The target is a bacterial flagellar protein, or possibly a single domain of it. The site addressed here is a largely helical surface with an adjoining loop, where hydrophobic side chains lie among serines and charged residues.

Target sequence: MNDIDIKRISTPITTGIPHRSPQDVADSTSCRSFKDILQERIDTATGVNFSRHAINRVMEREIDLSGENLERLNEAIKLAEEKGLDDTLILLDEAAFIVSVKNNTVITTVNKDEMTGNVFTNIDGTVVI

Starting design, a 77-residue minibinder: MRKVMKIIAKLLKSAIKSDPKYEIVYNKVLAILENGGYSDEELEDLAYEIMDDILRSGASFGQNFKIIMKIFKAMNQ

The binder engages the site with its third and fourth helices. Helix 3 runs along the target from S30 to R41, while helix 4 meets part of the same stretch and extends to target residues I42, V58, M59, E62, L65 and L70. All structures and binding outcomes are computed predictions, and none has been tested by experiment. Each step makes one mutation in the reference, the best design so far, which at the outset is the starting design.

Step 1 introduces F61W, and the variant ties with the reference on predicted affinity. In helix 4, binder F61 rests against target R41, I42 and L70. Tryptophan keeps these partners, reaches target L38 and forms a hydrogen bond to the backbone of target L65, while binder K73 settles against target E62. The site appears to accept a larger ring without rewarding it, and F61 stays.

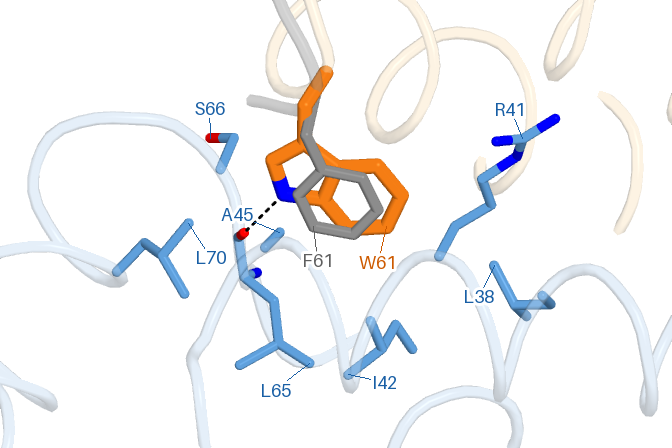
F61W, with the old side chain in gray, the new one in orange, and target residues including L38, R41, I42, L65 and L70 in blue. Dashes in these pictures mark polar contacts in a single prediction; the text goes by what most predictions agree on, which may be fewer bonds.

Following D52V in step 2, the binder is predicted to bind the target far more strongly. The aspartate in helix 3 lies against target I37, and valine touches both I37 and target F34. A carboxylate is costly to strip of water beside such nonpolar residues, so the gain probably comes from replacing it with a small hydrophobic group that suits the patch. The D52V variant becomes the reference.

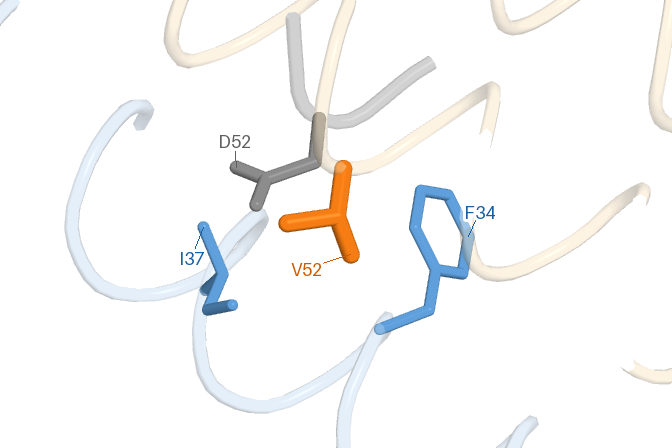
D52V beside target F34 and I37.

As far as predicted binding goes, Q63I in step 3 is neutral. Although this position lies in helix 4, neither glutamine nor isoleucine makes a lasting contact with the target. The added hydrophobic surface has no partner across the interface, and the mutation is not kept.

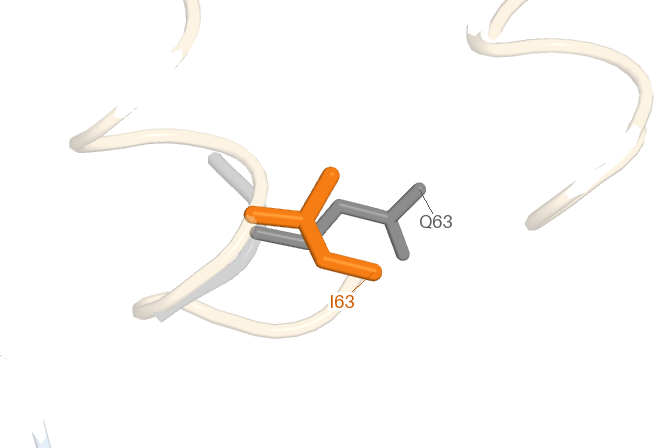
Q63I, with no target residue near enough to be drawn.

In step 4, the K73F variant matches the reference in computed affinity. Binder K73, in helix 4, lies along target E62 and forms a salt bridge with it. Phenylalanine stays in contact with E62 but cannot pair with its charge. The salt bridge thus seems dispensable in this design, perhaps because the broad ring offers enough contact to compensate. The reference keeps K73.

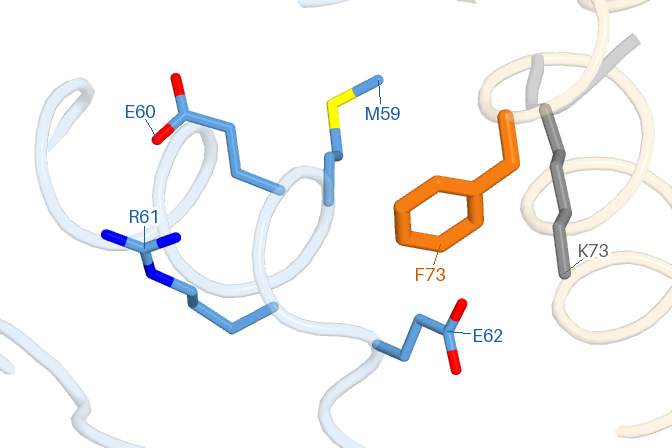
K73F with target M59, E60, R61 and E62.

After M51F in step 5, the binder is expected to hold the target more weakly. Methionine and phenylalanine at this helix 3 position both touch target F34, and the variant also brings binder F65 against target L38. The contacts do not explain the loss, although a rigid ring may fit less easily here than a flexible chain. M51 is retained.

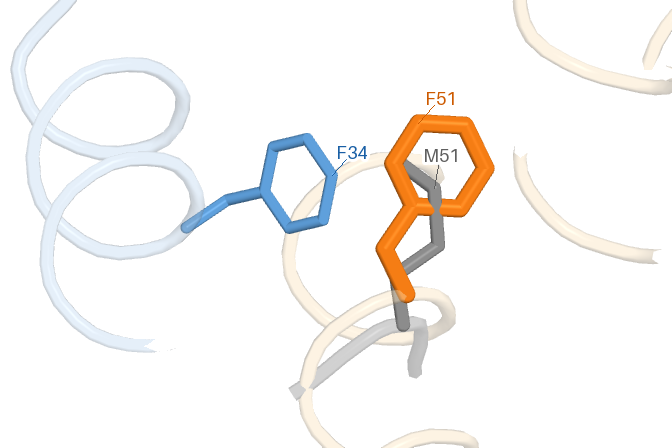
M51F next to target F34.

Step 6 tests Y48N, which is detrimental to modelled binding. The tyrosine in helix 3 spans target S30, C31 and F34. Asparagine still touches S30 and C31 and gains a hydrogen bond to S30, but it no longer reaches F34. A new polar bond apparently does not make up for losing the contact between the aromatic side chains, and Y48 stays.

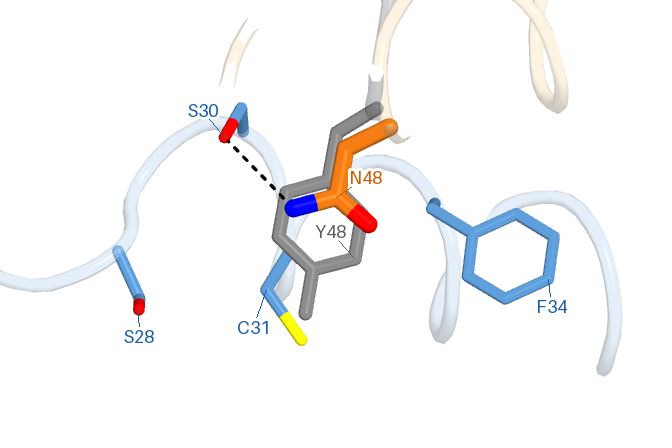
Y48N with target S28, S30, C31 and F34.

In step 7, the I68T variant beats the reference on predicted affinity by a wide margin. Threonine in helix 4 touches target F34, as isoleucine does, so the differences lie with its neighbors. Binder F65 regains a contact with target L38 that the starting design had, and binder M69 now meets target F34 and L38. The smaller side chain may let helix 4 seat more closely on this hydrophobic surface. The mutation is carried forward, making D52V/I68T the reference.

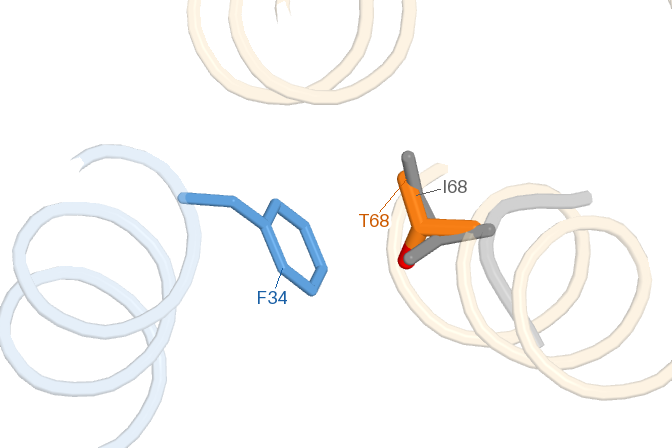
I68T alongside target F34.

With D45S in step 8, the binder is predicted to bind about as strongly as before. The aspartate in helix 3 leans on target S30 and forms a hydrogen bond with it. Serine gives up the packing but preserves the bond, which suggests that a small polar group suffices and the negative charge is not needed. The reference is unchanged.

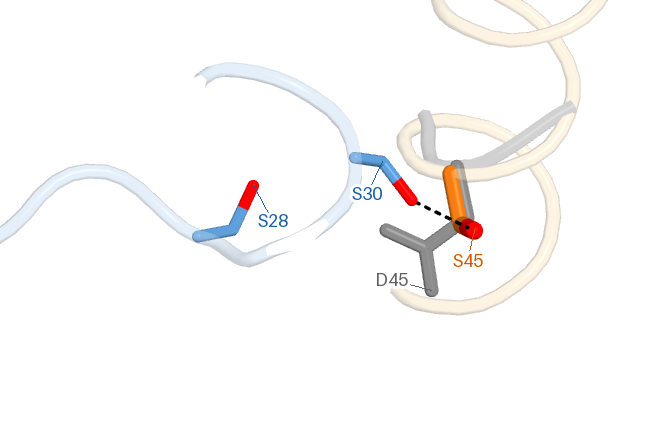
D45S near target S28 and S30.

At the same position, D45Y in step 9 harms predicted binding. Tyrosine remains against target S30 but loses the hydrogen bond, and binder E44 ends up near the like charge of target D27. The bulky ring may disturb this end of the interface, with the lost bond and the repulsion both possible contributors. D45 is kept.

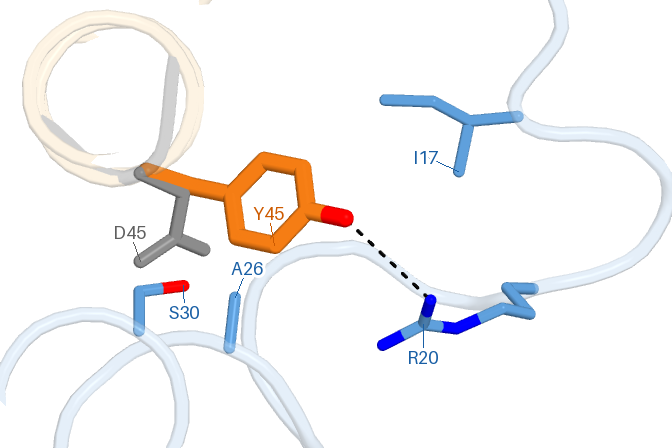
D45Y with target I17, R20, A26 and S30, the old binder laid onto the new pose.

In step 10, the M51L variant draws level with the reference on modelled affinity. Leucine takes over methionine's contact with target F34, while binder F65 loses touch with target L38. Taken with M51F, this suggests that position 51 accommodates aliphatic side chains better than an aromatic ring, although the two are tested on different references. Methionine remains.

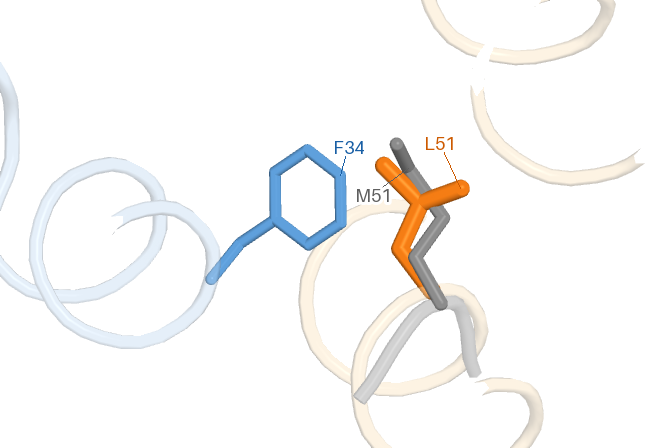
M51L beside target F34.

Following F61Y in step 11, computed binding is about as strong as before. Tyrosine preserves the ring's contacts with target R41, I42, A45 and L70 and adds a hydrogen bond to the backbone of target L65. Elsewhere, binder F65 gains target I42, but binder D45 loses its bond to target S30 and binder V52 parts from target I37. These changes may offset one another. As with tryptophan, the backbone bond brings no net benefit, and F61 stays.

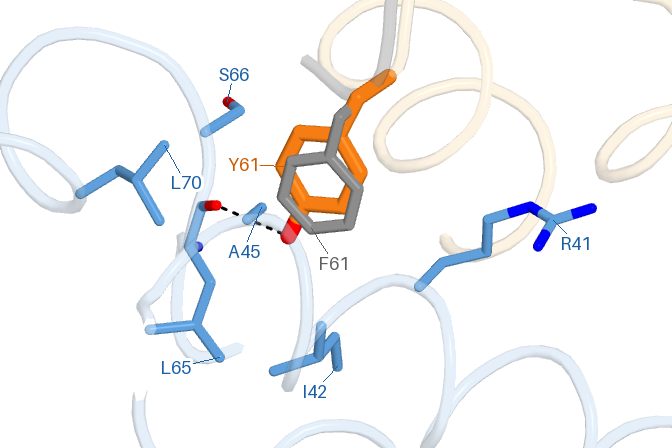
F61Y among target R41, I42, A45, L65, S66 and L70.

Step 12 makes K73R, which is neutral for predicted binding. Arginine reproduces both the close contact and the salt bridge that lysine makes with target E62. The two long, positively charged side chains appear interchangeable here, and the reference keeps lysine.

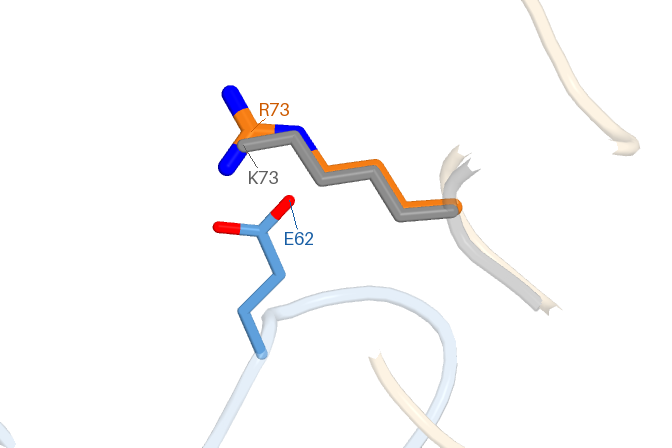
K73R next to target E62.

In step 13, the K73L variant falls far behind the reference on predicted affinity. The binder shifts on the target, and position 73 exchanges its contact and salt bridge with target E62 for a contact with target I42. Binder F61 loses target L70, and binder F65 loses target L38. Loss of charge alone is an unlikely explanation, since K73F is tolerated, albeit on an earlier reference. Lysine, arginine and phenylalanine all stay against E62, so leucine may lack the reach or shape to maintain that arrangement. The mutation is discarded.

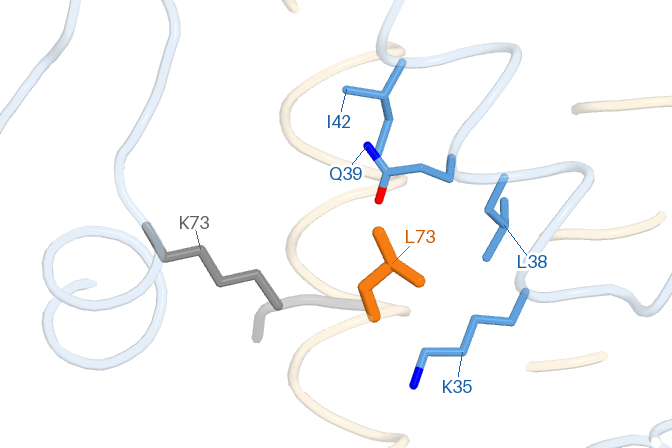
K73L with target K35, L38, Q39 and I42, the old binder superimposed on the new pose.

After L55I in step 14, the binder is modelled as binding more weakly. In the reference, this helix 3 leucine nestles among target F34, I37 and L38. Isoleucine keeps I37 but trades the others for target R41, with which its backbone also forms a hydrogen bond. Binder M69 loses target L38 as well. Because the two side chains are isomers, shape is the likely cause: branching nearer the backbone seems to cover the hydrophobic patch less well. L55 is retained.

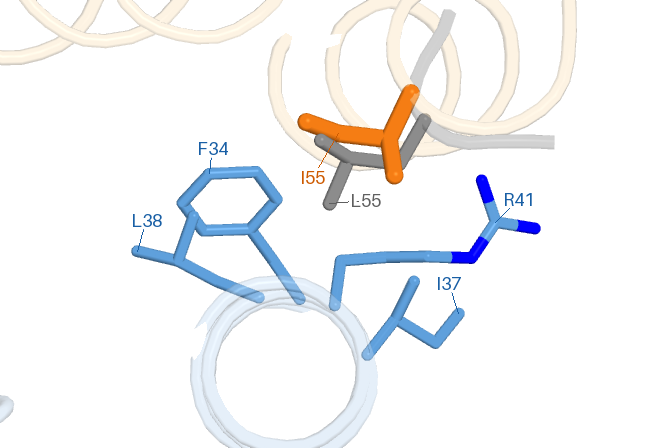
L55I with target F34, I37, L38 and R41.

For computed binding, F65M in step 15 is strongly detrimental. The phenylalanine in helix 4 sits among target L38, V58, D64 and L65, linking the helical surface to the loop. Methionine holds L38 and picks up target I42 but leaves the rest. Binder M69 also moves off target F34 and L38 and onto target E62. A slender, flexible chain probably cannot fill the space that the ring occupies, and F65 stays.

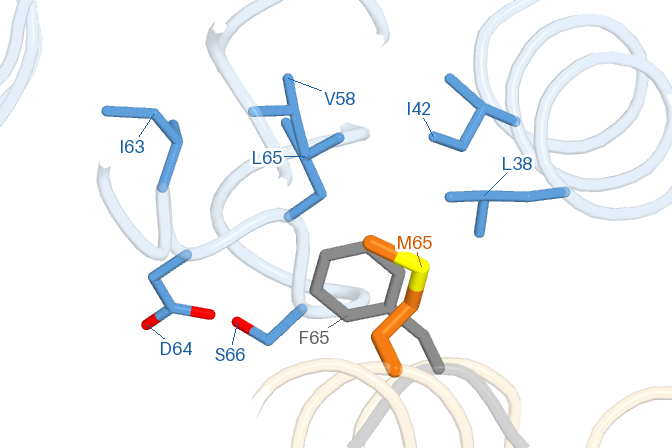
F65M amid target residues including L38, I42, V58, D64 and L65.

In step 16, the G62E variant loses to the reference on expected affinity. Binder G62, in helix 4, only grazes target S66, whereas glutamate makes fuller contact with it. That added contact does not account for the decline. One possibility is that a large, charged side chain is crowded or partly deprived of water next to the target's loop. Glycine is kept.

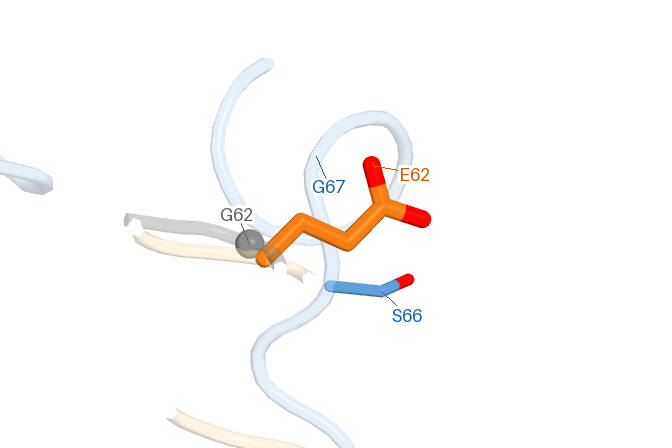
G62E near target S66 and G67.

Following K66S in step 17, the binder is predicted to bind about as well as before. The lysine in helix 4 lies against target S66, and the shorter serine makes no persistent contact with the target. This interaction therefore seems to contribute little, and the reference stays as it is.

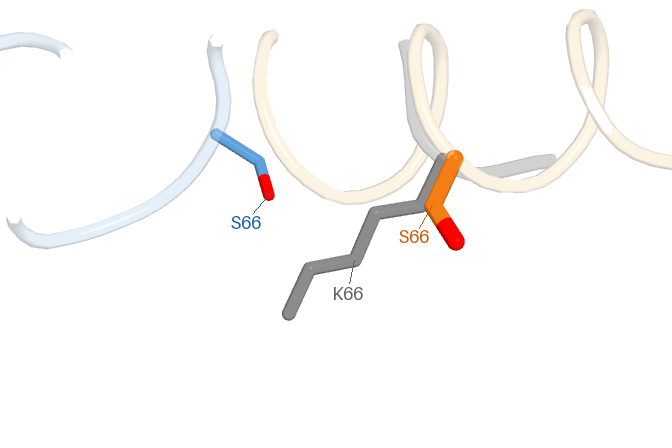
The binder's K66S mutation beside target S66.

Step 18 introduces E44I, which is neutral as far as modelled binding goes. Neither glutamate nor isoleucine at this helix 3 position engages the target consistently. As with Q63I, a hydrophobic side chain with nothing to rest on brings no evident advantage, and it is not adopted.

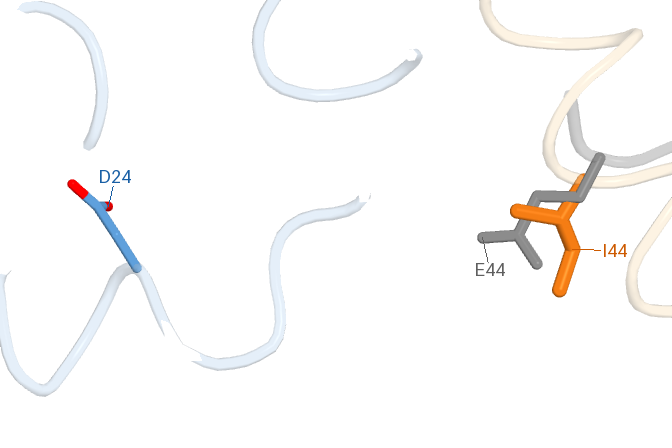
E44I with target D24.

The best design overall is D52V/I68T, which is predicted to bind far better than the starting design and whose interface is modelled with confidence.

Final sequence: MRKVMKIIAKLLKSAIKSDPKYEIVYNKVLAILENGGYSDEELEDLAYEIMVDILRSGASFGQNFKITMKIFKAMNQ

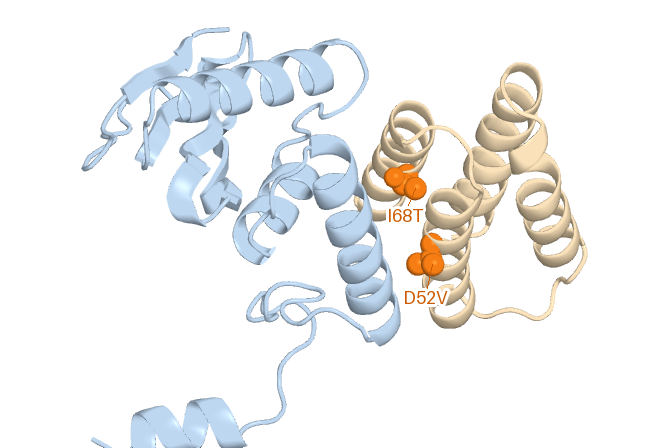
The final complex, with the target in pale blue, the binder in pale orange, and the side chains introduced by D52V/I68T as orange spheres.

The predictions favor a binder that covers the target's hydrophobic F34, I37 and L38 with closely fitting side chains. On binder helix 3, this means an aromatic residue at 48, methionine or leucine at 51, a small nonpolar residue such as valine at 52, and leucine at 55. On helix 4, it means phenylalanine at 65, reaching from target L38 to V58 and the loop, and threonine in preference to isoleucine at 68, apparently so that binder F65 and M69 can settle onto the patch. Binder position 61 accepts phenylalanine, tyrosine or tryptophan against target R41, I42 and L70. Binder M69 and F72 cover target M59, though neither is tested by mutation.

Around this core, the predictions favor a small hydrogen-bonding residue at binder position 45, facing target S30, and glycine over glutamate at binder position 62. Position 73 does best with a side chain that stays against target E62, whether lysine, arginine or phenylalanine. The changes to avoid in the binder are a carboxylate at 52, bulky rings at 45 or 51, loss of the rings at 48 or 65, isoleucine at 55 and leucine at 73. Extra hydrogen bonds, and hydrophobic residues that do not reach the target, bring no predicted gain in these steps; the gains appear to come from a better fit around target F34.